Student: A single arginine is the only charged side chain in a largely nonpolar site on a Streptomyces cupredoxin domain-containing protein. What does a nanobody need to bind there?

The target, possibly one domain of the protein: MPDVSMANHAFAPAELPVLAGETVTWTNDEDGEPHTVTSDTGLWDSGVIEAGASFSRMFSAPGMFRYHCGIHPEMTGAILVT

The starting nanobody: EVQLVESGGGLVQAGGSLRLSCAASGFTVGTNHMGWYRQAPGKQRVVVASIFTSGTTLYPDSVKGRFTISRDNAKNTVYLQMNSLKPEDTAVYYCAKTDFTEGLSPLHWGQGTQVTVSS

Modelled complex:
């Protein structure tokens, strides 16, 4: 299961390769800090993900999908779908 | 310009092995995301192996542990080693290149090579 951890004001891994049709789960592993997973091009927005909570999204088509945390703009990542 | 030429398909008994090759021209395989896809009769083309520029490889559960994608950057060639073949692996196998751009990214396909696994 492809997972991204949100901790230390970073997405880990910052670039996540996945197969088309897989569901990616972001888990906020940073105690006391809220985060979001917000598409750079407006394709999705998780809203606030509190500490210990998760957000999931299926990626069905090949492409590169950049995103960021709306609260901490230096937090950036990408999903690489093949 | 961009060309992908698959080879190595054929008829094989269940439990057997085949190694497919994908000779690439017009680009460098080591700096591109590459994959193998298959299309069984009456079905959609689906991914069976991917190799990313980082060297990371991905496989769907249906082939994990049996198929291995690799590349030889000096020969500009991508391989698919298929072991423990089953009749359900019968399909046309395609090599593909992904040009990642922001958003949806179309694939560049080869002509395909037929793999037939007899029981």
């Amino acid at each position: 299961m492809p997972d991204v951890s949100m901790a230390n004001h970073a997405f880990a891994p910052a670039e996540l390769p996945v197969l088309a049709g897989e569901t990616v789960t972001w888990t906020n592993d940073e105690d006391g800090e809220p985060h979001t997973v917000t598409s750079d091009t407006g394709l999705w927005d998780s809203g606030v993900i509190e500490a210990g909570a998760s957000f999931s999204r299926m990626f069905s088509a090949p492409g590169m999908f950049r995103y960021h945390c709306g609260i901490h703009p230096e937090m950036t990542g990408a999903i690489l779908v093949t | 310009e961009v060309q992908l030429v698959e080879s190595g398909g054929g008829l094989v008994q269940a439990g057997g092995s085949l190694r497919l090759s994908c000779a690439a021209s017009g680009f460098t395989v080591g700096t591109n995301h590459m994959g193998w896809y298959r299309q069984a009769p009456g079905k959609q083309r689906v991914v069976v192996a991917s190799i990313f520029t980082s060297g990371t490889t991905l496989y769907p559960d249906s082939v994990k542990g049996r198929f291995t994608i690799s590349r030889d950057n000096a020969k500009n060639t991508v391989y698919l080693q298929m072991n423990s073949l089953k009749p359900e692996d019968t399909a046309v196998y395609y090599c593909a290149k992904t040009d990642f751009t922001e958003g949806l990214s179309p694939l560049h396909w080869g002509q395909g090579t037929q793999v037939t696994v007899s029981s």

Tutor: We can compare mutants with the baseline, the best design so far. All structures and binding outcomes here are computed, not measured.

Student: How would changing the binder's threonine 56 to glycine affect engagement?

Tutor: It weakens predicted engagement. Neither design has a reliable pose, so contacts can't explain it, though glycine may make CDR2, the second binding loop, too flexible.

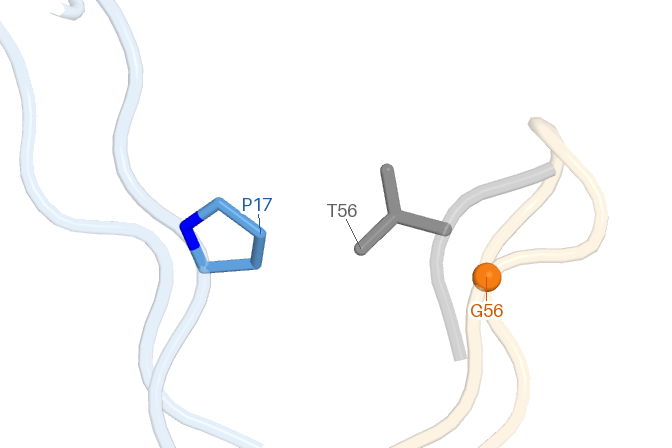
Threonine 56 to glycine near target Pro17, with the old side chain gray, the new orange and the target blue. Only one of the repeated predictions is pictured each time, with dashes for its possible hydrogen bonds; the text goes by what most predictions agree on, which may be fewer bonds.

Student: With leucine 58 to isoleucine, is binding tightened or loosened?

Tutor: Loosened, by the look of the prediction. Neither version settles on the target, so I can only infer that side-chain shape matters at this CDR2 position.

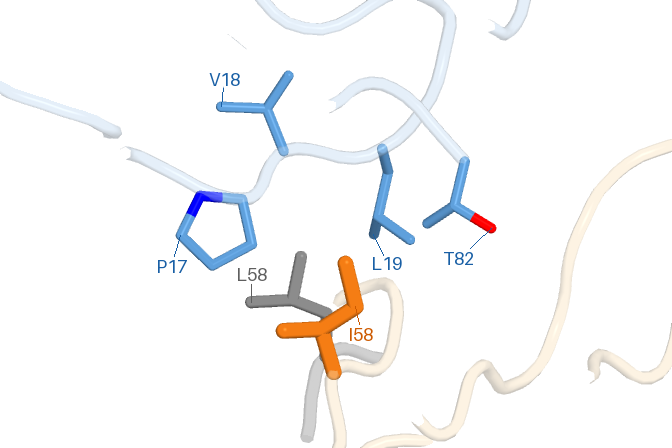
Leucine 58 to isoleucine near target Pro17, Val18 and Leu19.

Student: Can I order threonine 56 to isoleucine with threonine 101 to arginine without losing binding?

Tutor: Yes, predicted binding improves, and both enter the baseline. A credible pose appears: Ile56 rests against target Pro17, while Arg101 in CDR3 grazes target Met64. This mutant alone can't apportion the credit.

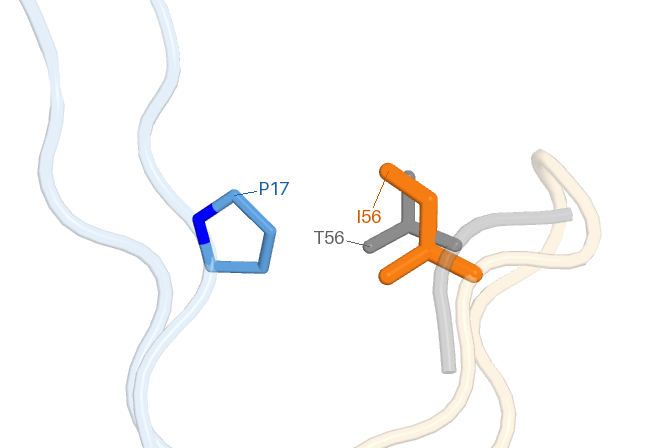
Threonine 56 to isoleucine beside target Pro17.

Student: Does glycine 103 to glutamate retain, exceed or fall short of baseline binding?

Tutor: It falls short in the model. Gly103 in CDR3 makes a backbone hydrogen bond with target Met64, and with glutamate the pose becomes uncertain. Such close backbones probably leave little room for a side chain.

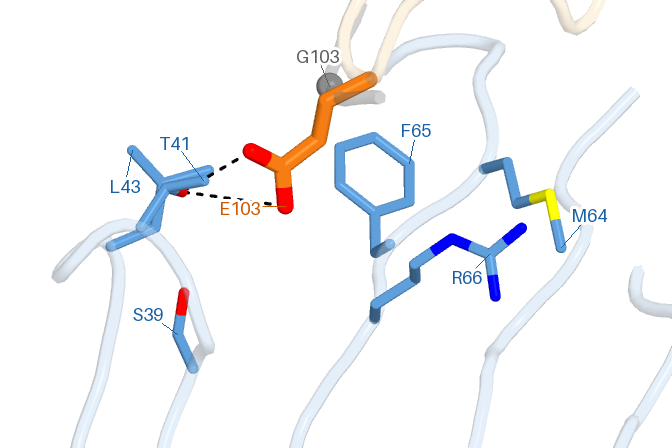
Glycine 103 to glutamate near target Met64, Phe65 and Arg66.

Student: Is leucine 107 to valine favourable or unfavourable?

Tutor: Favourable, as computed, so it is kept. Both side chains lie against target Pro62, so the contacts don't explain why the smaller one suits CDR3 better.

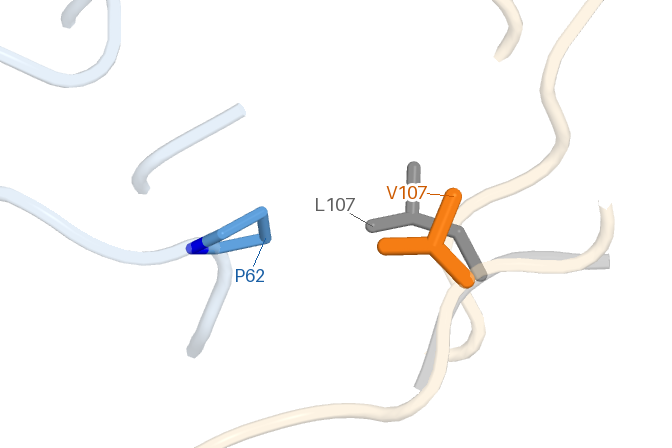
Leucine 107 to valine beside target Pro62.

Student: How would phenylalanine 100 to tyrosine with glutamate 102 to glycine change engagement?

Tutor: They greatly weaken modelled engagement. In the baseline's CDR3, Phe100 nestles among target Gly63, Met64, Leu80 and Val81, while Glu102 touches target Thr41 and forms a salt bridge with target Arg66. The mutant has no dependable pose. A hydroxyl in nonpolar surroundings, the lost charge, or both could be responsible.

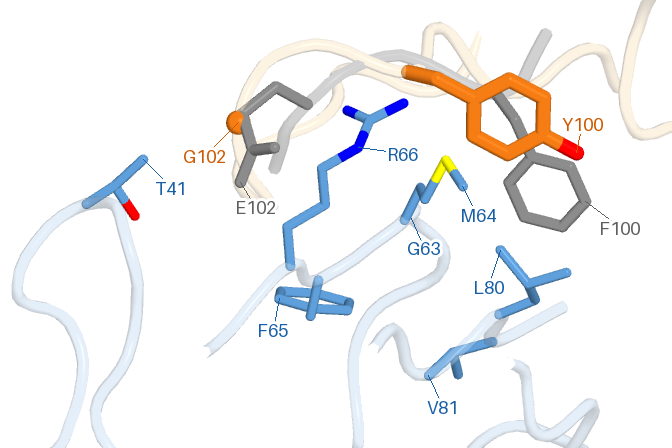
Phenylalanine 100 to tyrosine and glutamate 102 to glycine near target Met64, Arg66 and Leu80.

Student: Does serine 105 to leucine tighten or loosen binding?

Tutor: It loosens predicted binding sharply. Ser105 shares a backbone hydrogen bond with target Pro62, and the mutant can't be placed with confidence. Leucine may not fit the way this baseline holds CDR3.

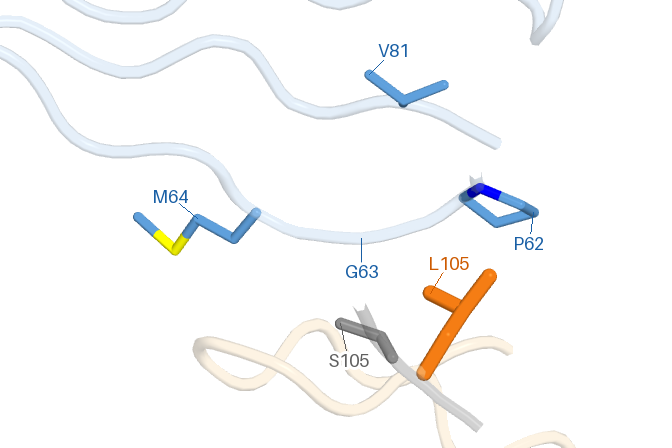
Serine 105 to leucine near target Pro62, Gly63 and Met64.

Student: Can I safely order leucine 58 to glutamate with serine 105 to aspartate?

Tutor: No, binding is expected to drop steeply. Leu58 covers target Pro17, Val18 and Leu19, Ser105 bonds to target Pro62, and no convincing pose survives their replacement. Either new charge could be costly against nonpolar surface.

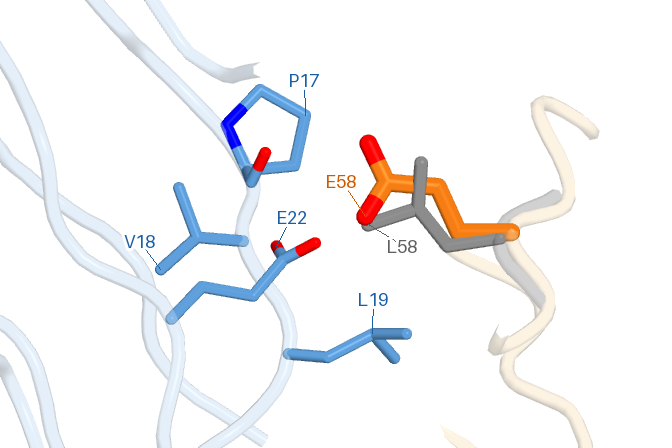
Leucine 58 to glutamate, laid onto the baseline pose, near target Pro17, Val18, Leu19 and Glu22.

Student: Does reverting isoleucine 56 to threonine retain, exceed or fall short of baseline binding?

Tutor: It roughly retains predicted binding, and Ile56 stays. Threonine only brushes target Pro17, so isoleucine's fuller contact seems to add little. That suggests Arg101 supplies most of their earlier joint gain.

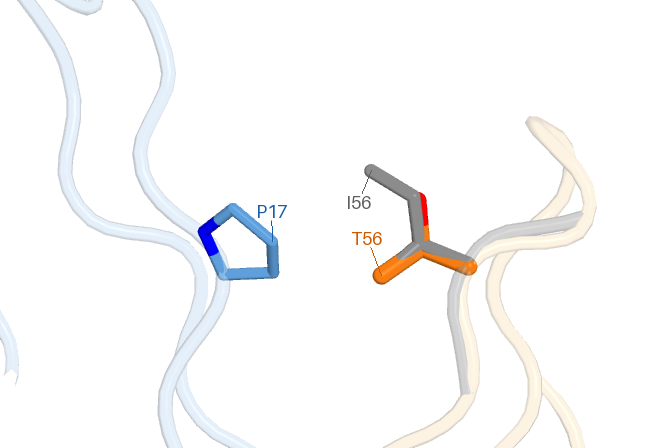
Isoleucine 56 to threonine beside target Pro17.

Student: Is threonine 98 to methionine favourable or unfavourable?

Tutor: Unfavourable, in the model. Thr98 in CDR3 skims target Pro62 and Val81, whereas methionine skims target Val81 and Thr82. The binder's Ser105 and Val107 both lose their hold on target Pro62, so the longer side chain may displace the loop.

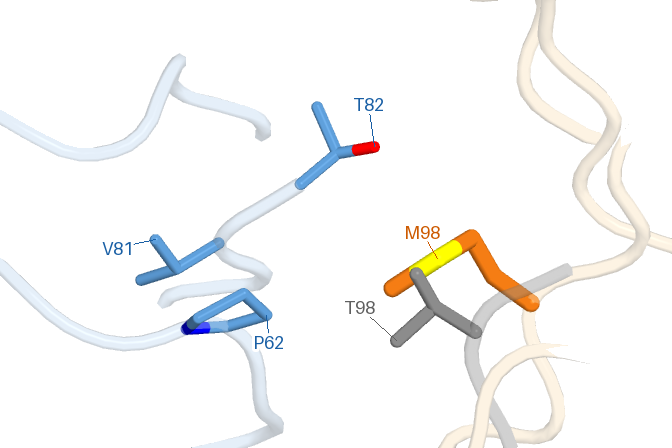
Threonine 98 to methionine near target Pro62, Val81 and Thr82.

Student: What would phenylalanine 52 to leucine do to engagement?

Tutor: Weaken it, the prediction says. This CDR2 ring spans target Pro17, Leu80 and Thr82, but leucine reaches only Pro17. Although the binder's Ser50 gains packing against target Thr82, Ile56 loses target Pro17 and Phe100 loses target Met64. The broad ring probably supports its neighbours too.

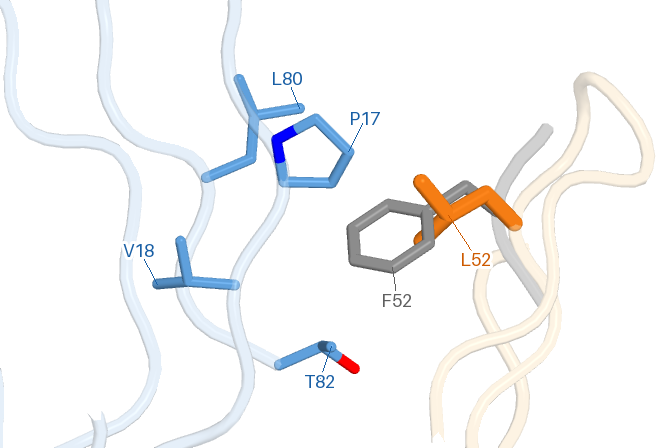
Phenylalanine 52 to leucine near target Pro17, Leu80 and Thr82.

Student: With glycine 103 to tryptophan, is binding tightened or loosened?

Tutor: Greatly loosened, as modelled. Glycine's backbone bond to target Met64 gives way to an unresolved pose. Both a charged and an aromatic replacement do worse, which points to limited space or a backbone shape that favours glycine.

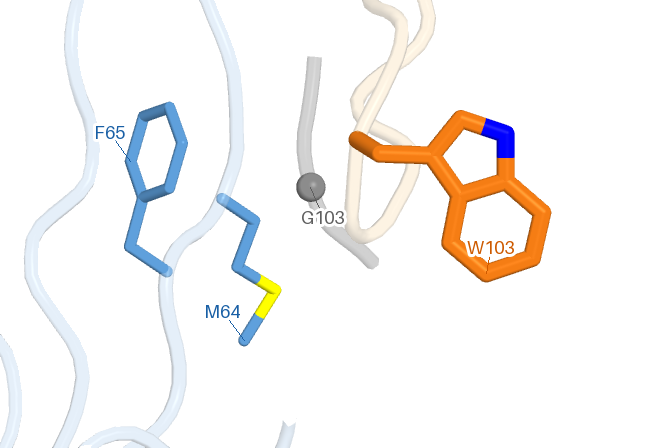
Glycine 103 to tryptophan near target Met64 and Phe65.

Student: Can I order phenylalanine 100 to proline without worrying?

Tutor: No, expect a large drop in binding. The ring's contacts with target Gly63, Met64, Leu80 and Val81 go, and no trustworthy pose remains. Proline covers less surface and restricts the backbone, and both effects may hurt.

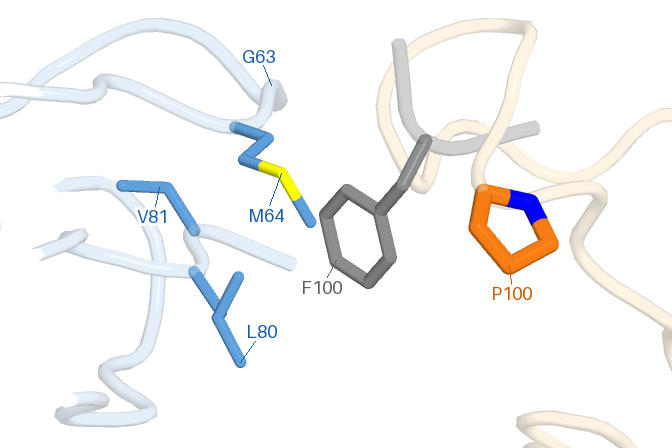
Phenylalanine 100 to proline near target Gly63, Met64, Leu80 and Val81.

Student: How does proline 106 to aspartate compare with the baseline?

Tutor: It exceeds it in predicted binding and is carried forward. Neither residue touches the target steadily. The binder even loses Val47's packing with target Leu19, Ser50's hydrogen bond to target Thr82 and Ser105's backbone bond to target Pro62. Contacts don't explain the gain, though removing proline may let CDR3 relax.

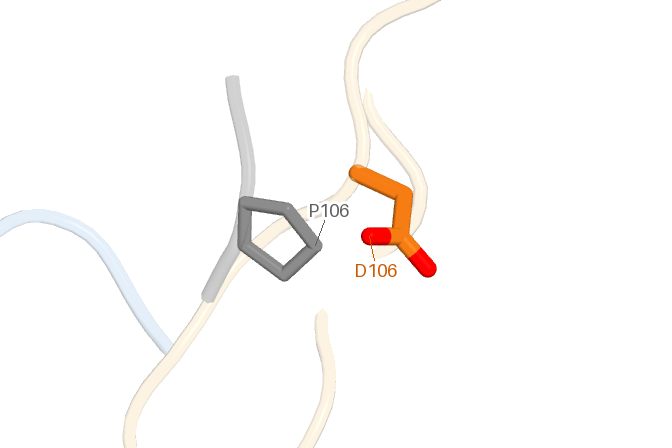
Proline 106 to aspartate, with no target residue close enough to draw.

Student: Is serine 50 to glycine with phenylalanine 100 to glycine favourable or unfavourable?

Tutor: Unfavourable, by prediction. Ser50 in CDR2 lightly touches target Thr82, and glycine there also grazes target Leu19. Gly100 trades the ring's packing for a backbone bond to target Met64, and the pose shifts. The binder's Val47 gains contact with target Leu19, and Thr98 with target Pro62 and Thr82. But Arg101 loses its backbone bond to target Met64, and Glu102 its packing and salt bridge with target Arg66. The new contacts apparently don't repay the losses.

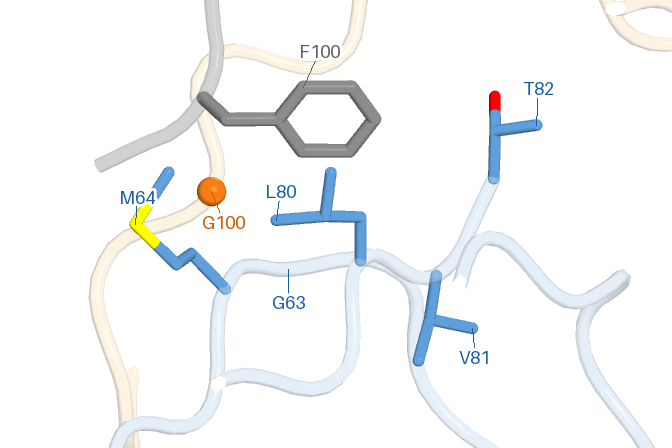
Phenylalanine 100 to glycine near target Met64, Leu80 and Val81.

Student: How would phenylalanine 52 to tyrosine change engagement?

Tutor: It weakens computed engagement. Tyrosine keeps the ring's contacts and adds hydrogen bonds to target Thr82 and the backbone of target Val18 and Leu80. The binder's Val47, Ser50 and Phe100 gain contacts too, but Arg101 loses its backbone bond to target Met64. That loss, or the cost of stripping water from the hydroxyl, may outweigh the additions.

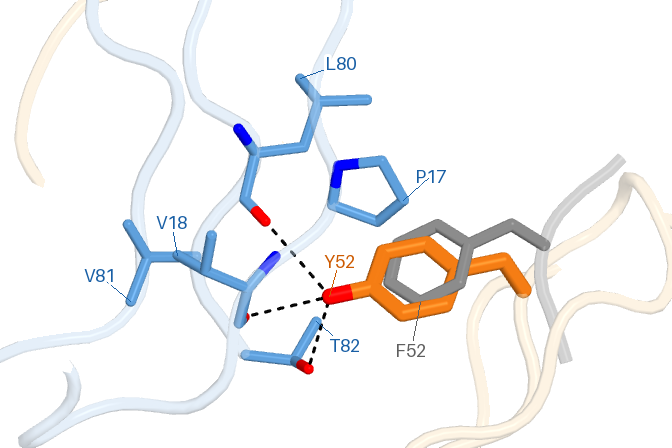
Phenylalanine 52 to tyrosine near target Val18, Leu80 and Thr82.

Student: Does glutamate 102 to aspartate tighten or loosen binding?

Tutor: It loosens it, going by the model. Aspartate keeps the salt bridge with target Arg66 but loses the bond to its backbone and the packing against target Thr41 and Arg66. Reach seems to matter as well as charge.

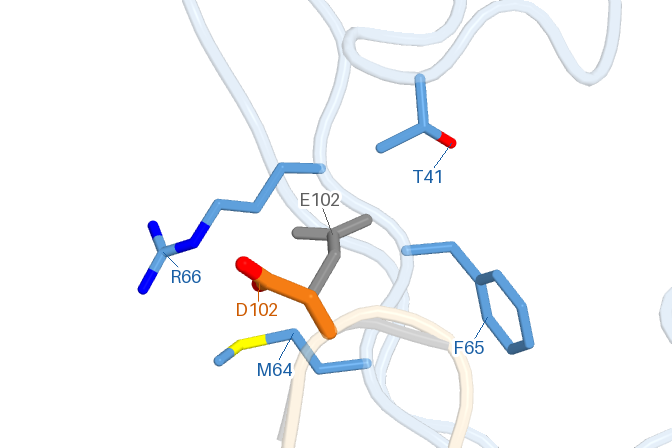
Glutamate 102 to aspartate near target Thr41 and Arg66.

Student: Can I order leucine 58 to glutamate alone without losing binding?

Tutor: No, predicted binding falls heavily. Leucine lies across target Pro17, Val18 and Leu19, while glutamate yields no reliable pose, probably because that nonpolar patch can't compensate a buried charge.

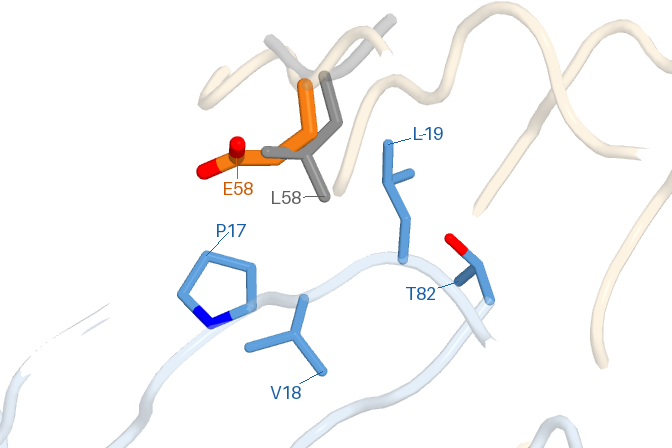
Leucine 58 to glutamate near target Pro17, Val18 and Leu19.

Student: On the present baseline, does serine 105 to leucine retain, exceed or fall short of its binding?

Tutor: It far exceeds it in the prediction, and is kept. Serine now only grazes target Pro62 and Gly63, whereas leucine sits against Pro62's nonpolar ring. The binder's Ser50 regains its hydrogen bond to target Thr82, which Phe100 now touches too. The earlier, much poorer leucine mutant differs only in having Pro106, so Asp106 plausibly lets the loop accommodate leucine.

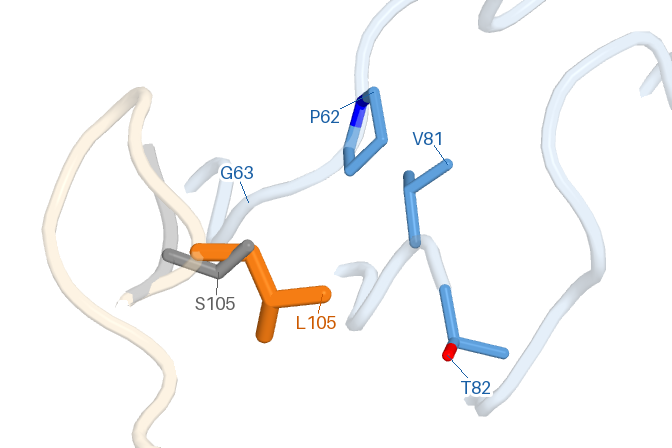
Serine 105 to leucine near target Pro62, Gly63, Val81 and Thr82.

Student: Which design is best overall?

Tutor: That one, with Ile56, Arg101, Leu105, Asp106 and Val107. It has a confidently modelled interface and far better predicted binding than the start.

Its sequence: EVQLVESGGGLVQAGGSLRLSCAASGFTVGTNHMGWYRQAPGKQRVVVASIFTSGITLYPDSVKGRFTISRDNAKNTVYLQMNSLKPEDTAVYYCAKTDFREGLLDVHWGQGTQVTVSS

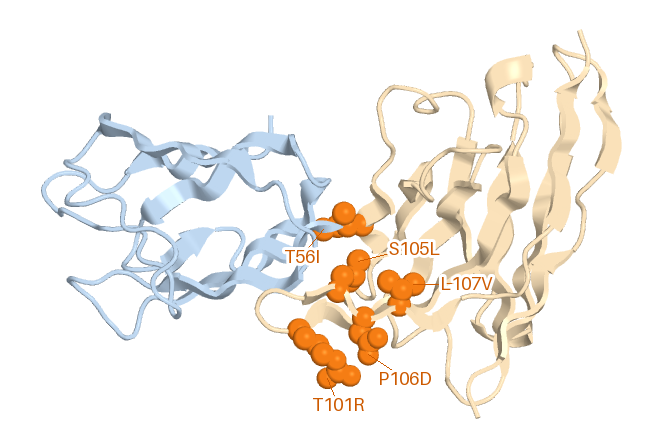
The final complex, with the target pale blue, the binder pale orange and side chains that differ from the start as orange spheres.

Student: So what does this target want from a binder?

Tutor: The predictions favour nonpolar cover for its strands: Phe52 across target Pro17, Leu80 and Thr82, Leu58 over target Pro17 to Leu19, and Phe100 against target Met64, Leu80 and Val81. Binder position 56 accepts isoleucine or threonine.

In CDR3, they favour backbone bonds from Arg101 and Gly103 to target Met64, and glutamate at 102 to reach both the charge and the backbone of target Arg66. Valine is preferred to leucine at 107. Leu105 suits target Pro62 when the binder has aspartate rather than proline at 106, so a replacement is best judged alongside its neighbours.

On the binder, they argue against glycine at 56, glutamate or isoleucine at 58, methionine at 98, a shorter acid at 102, a bulky side chain at 103 and replacing either Phe52 or Phe100, even when the substitute adds hydrogen bonds.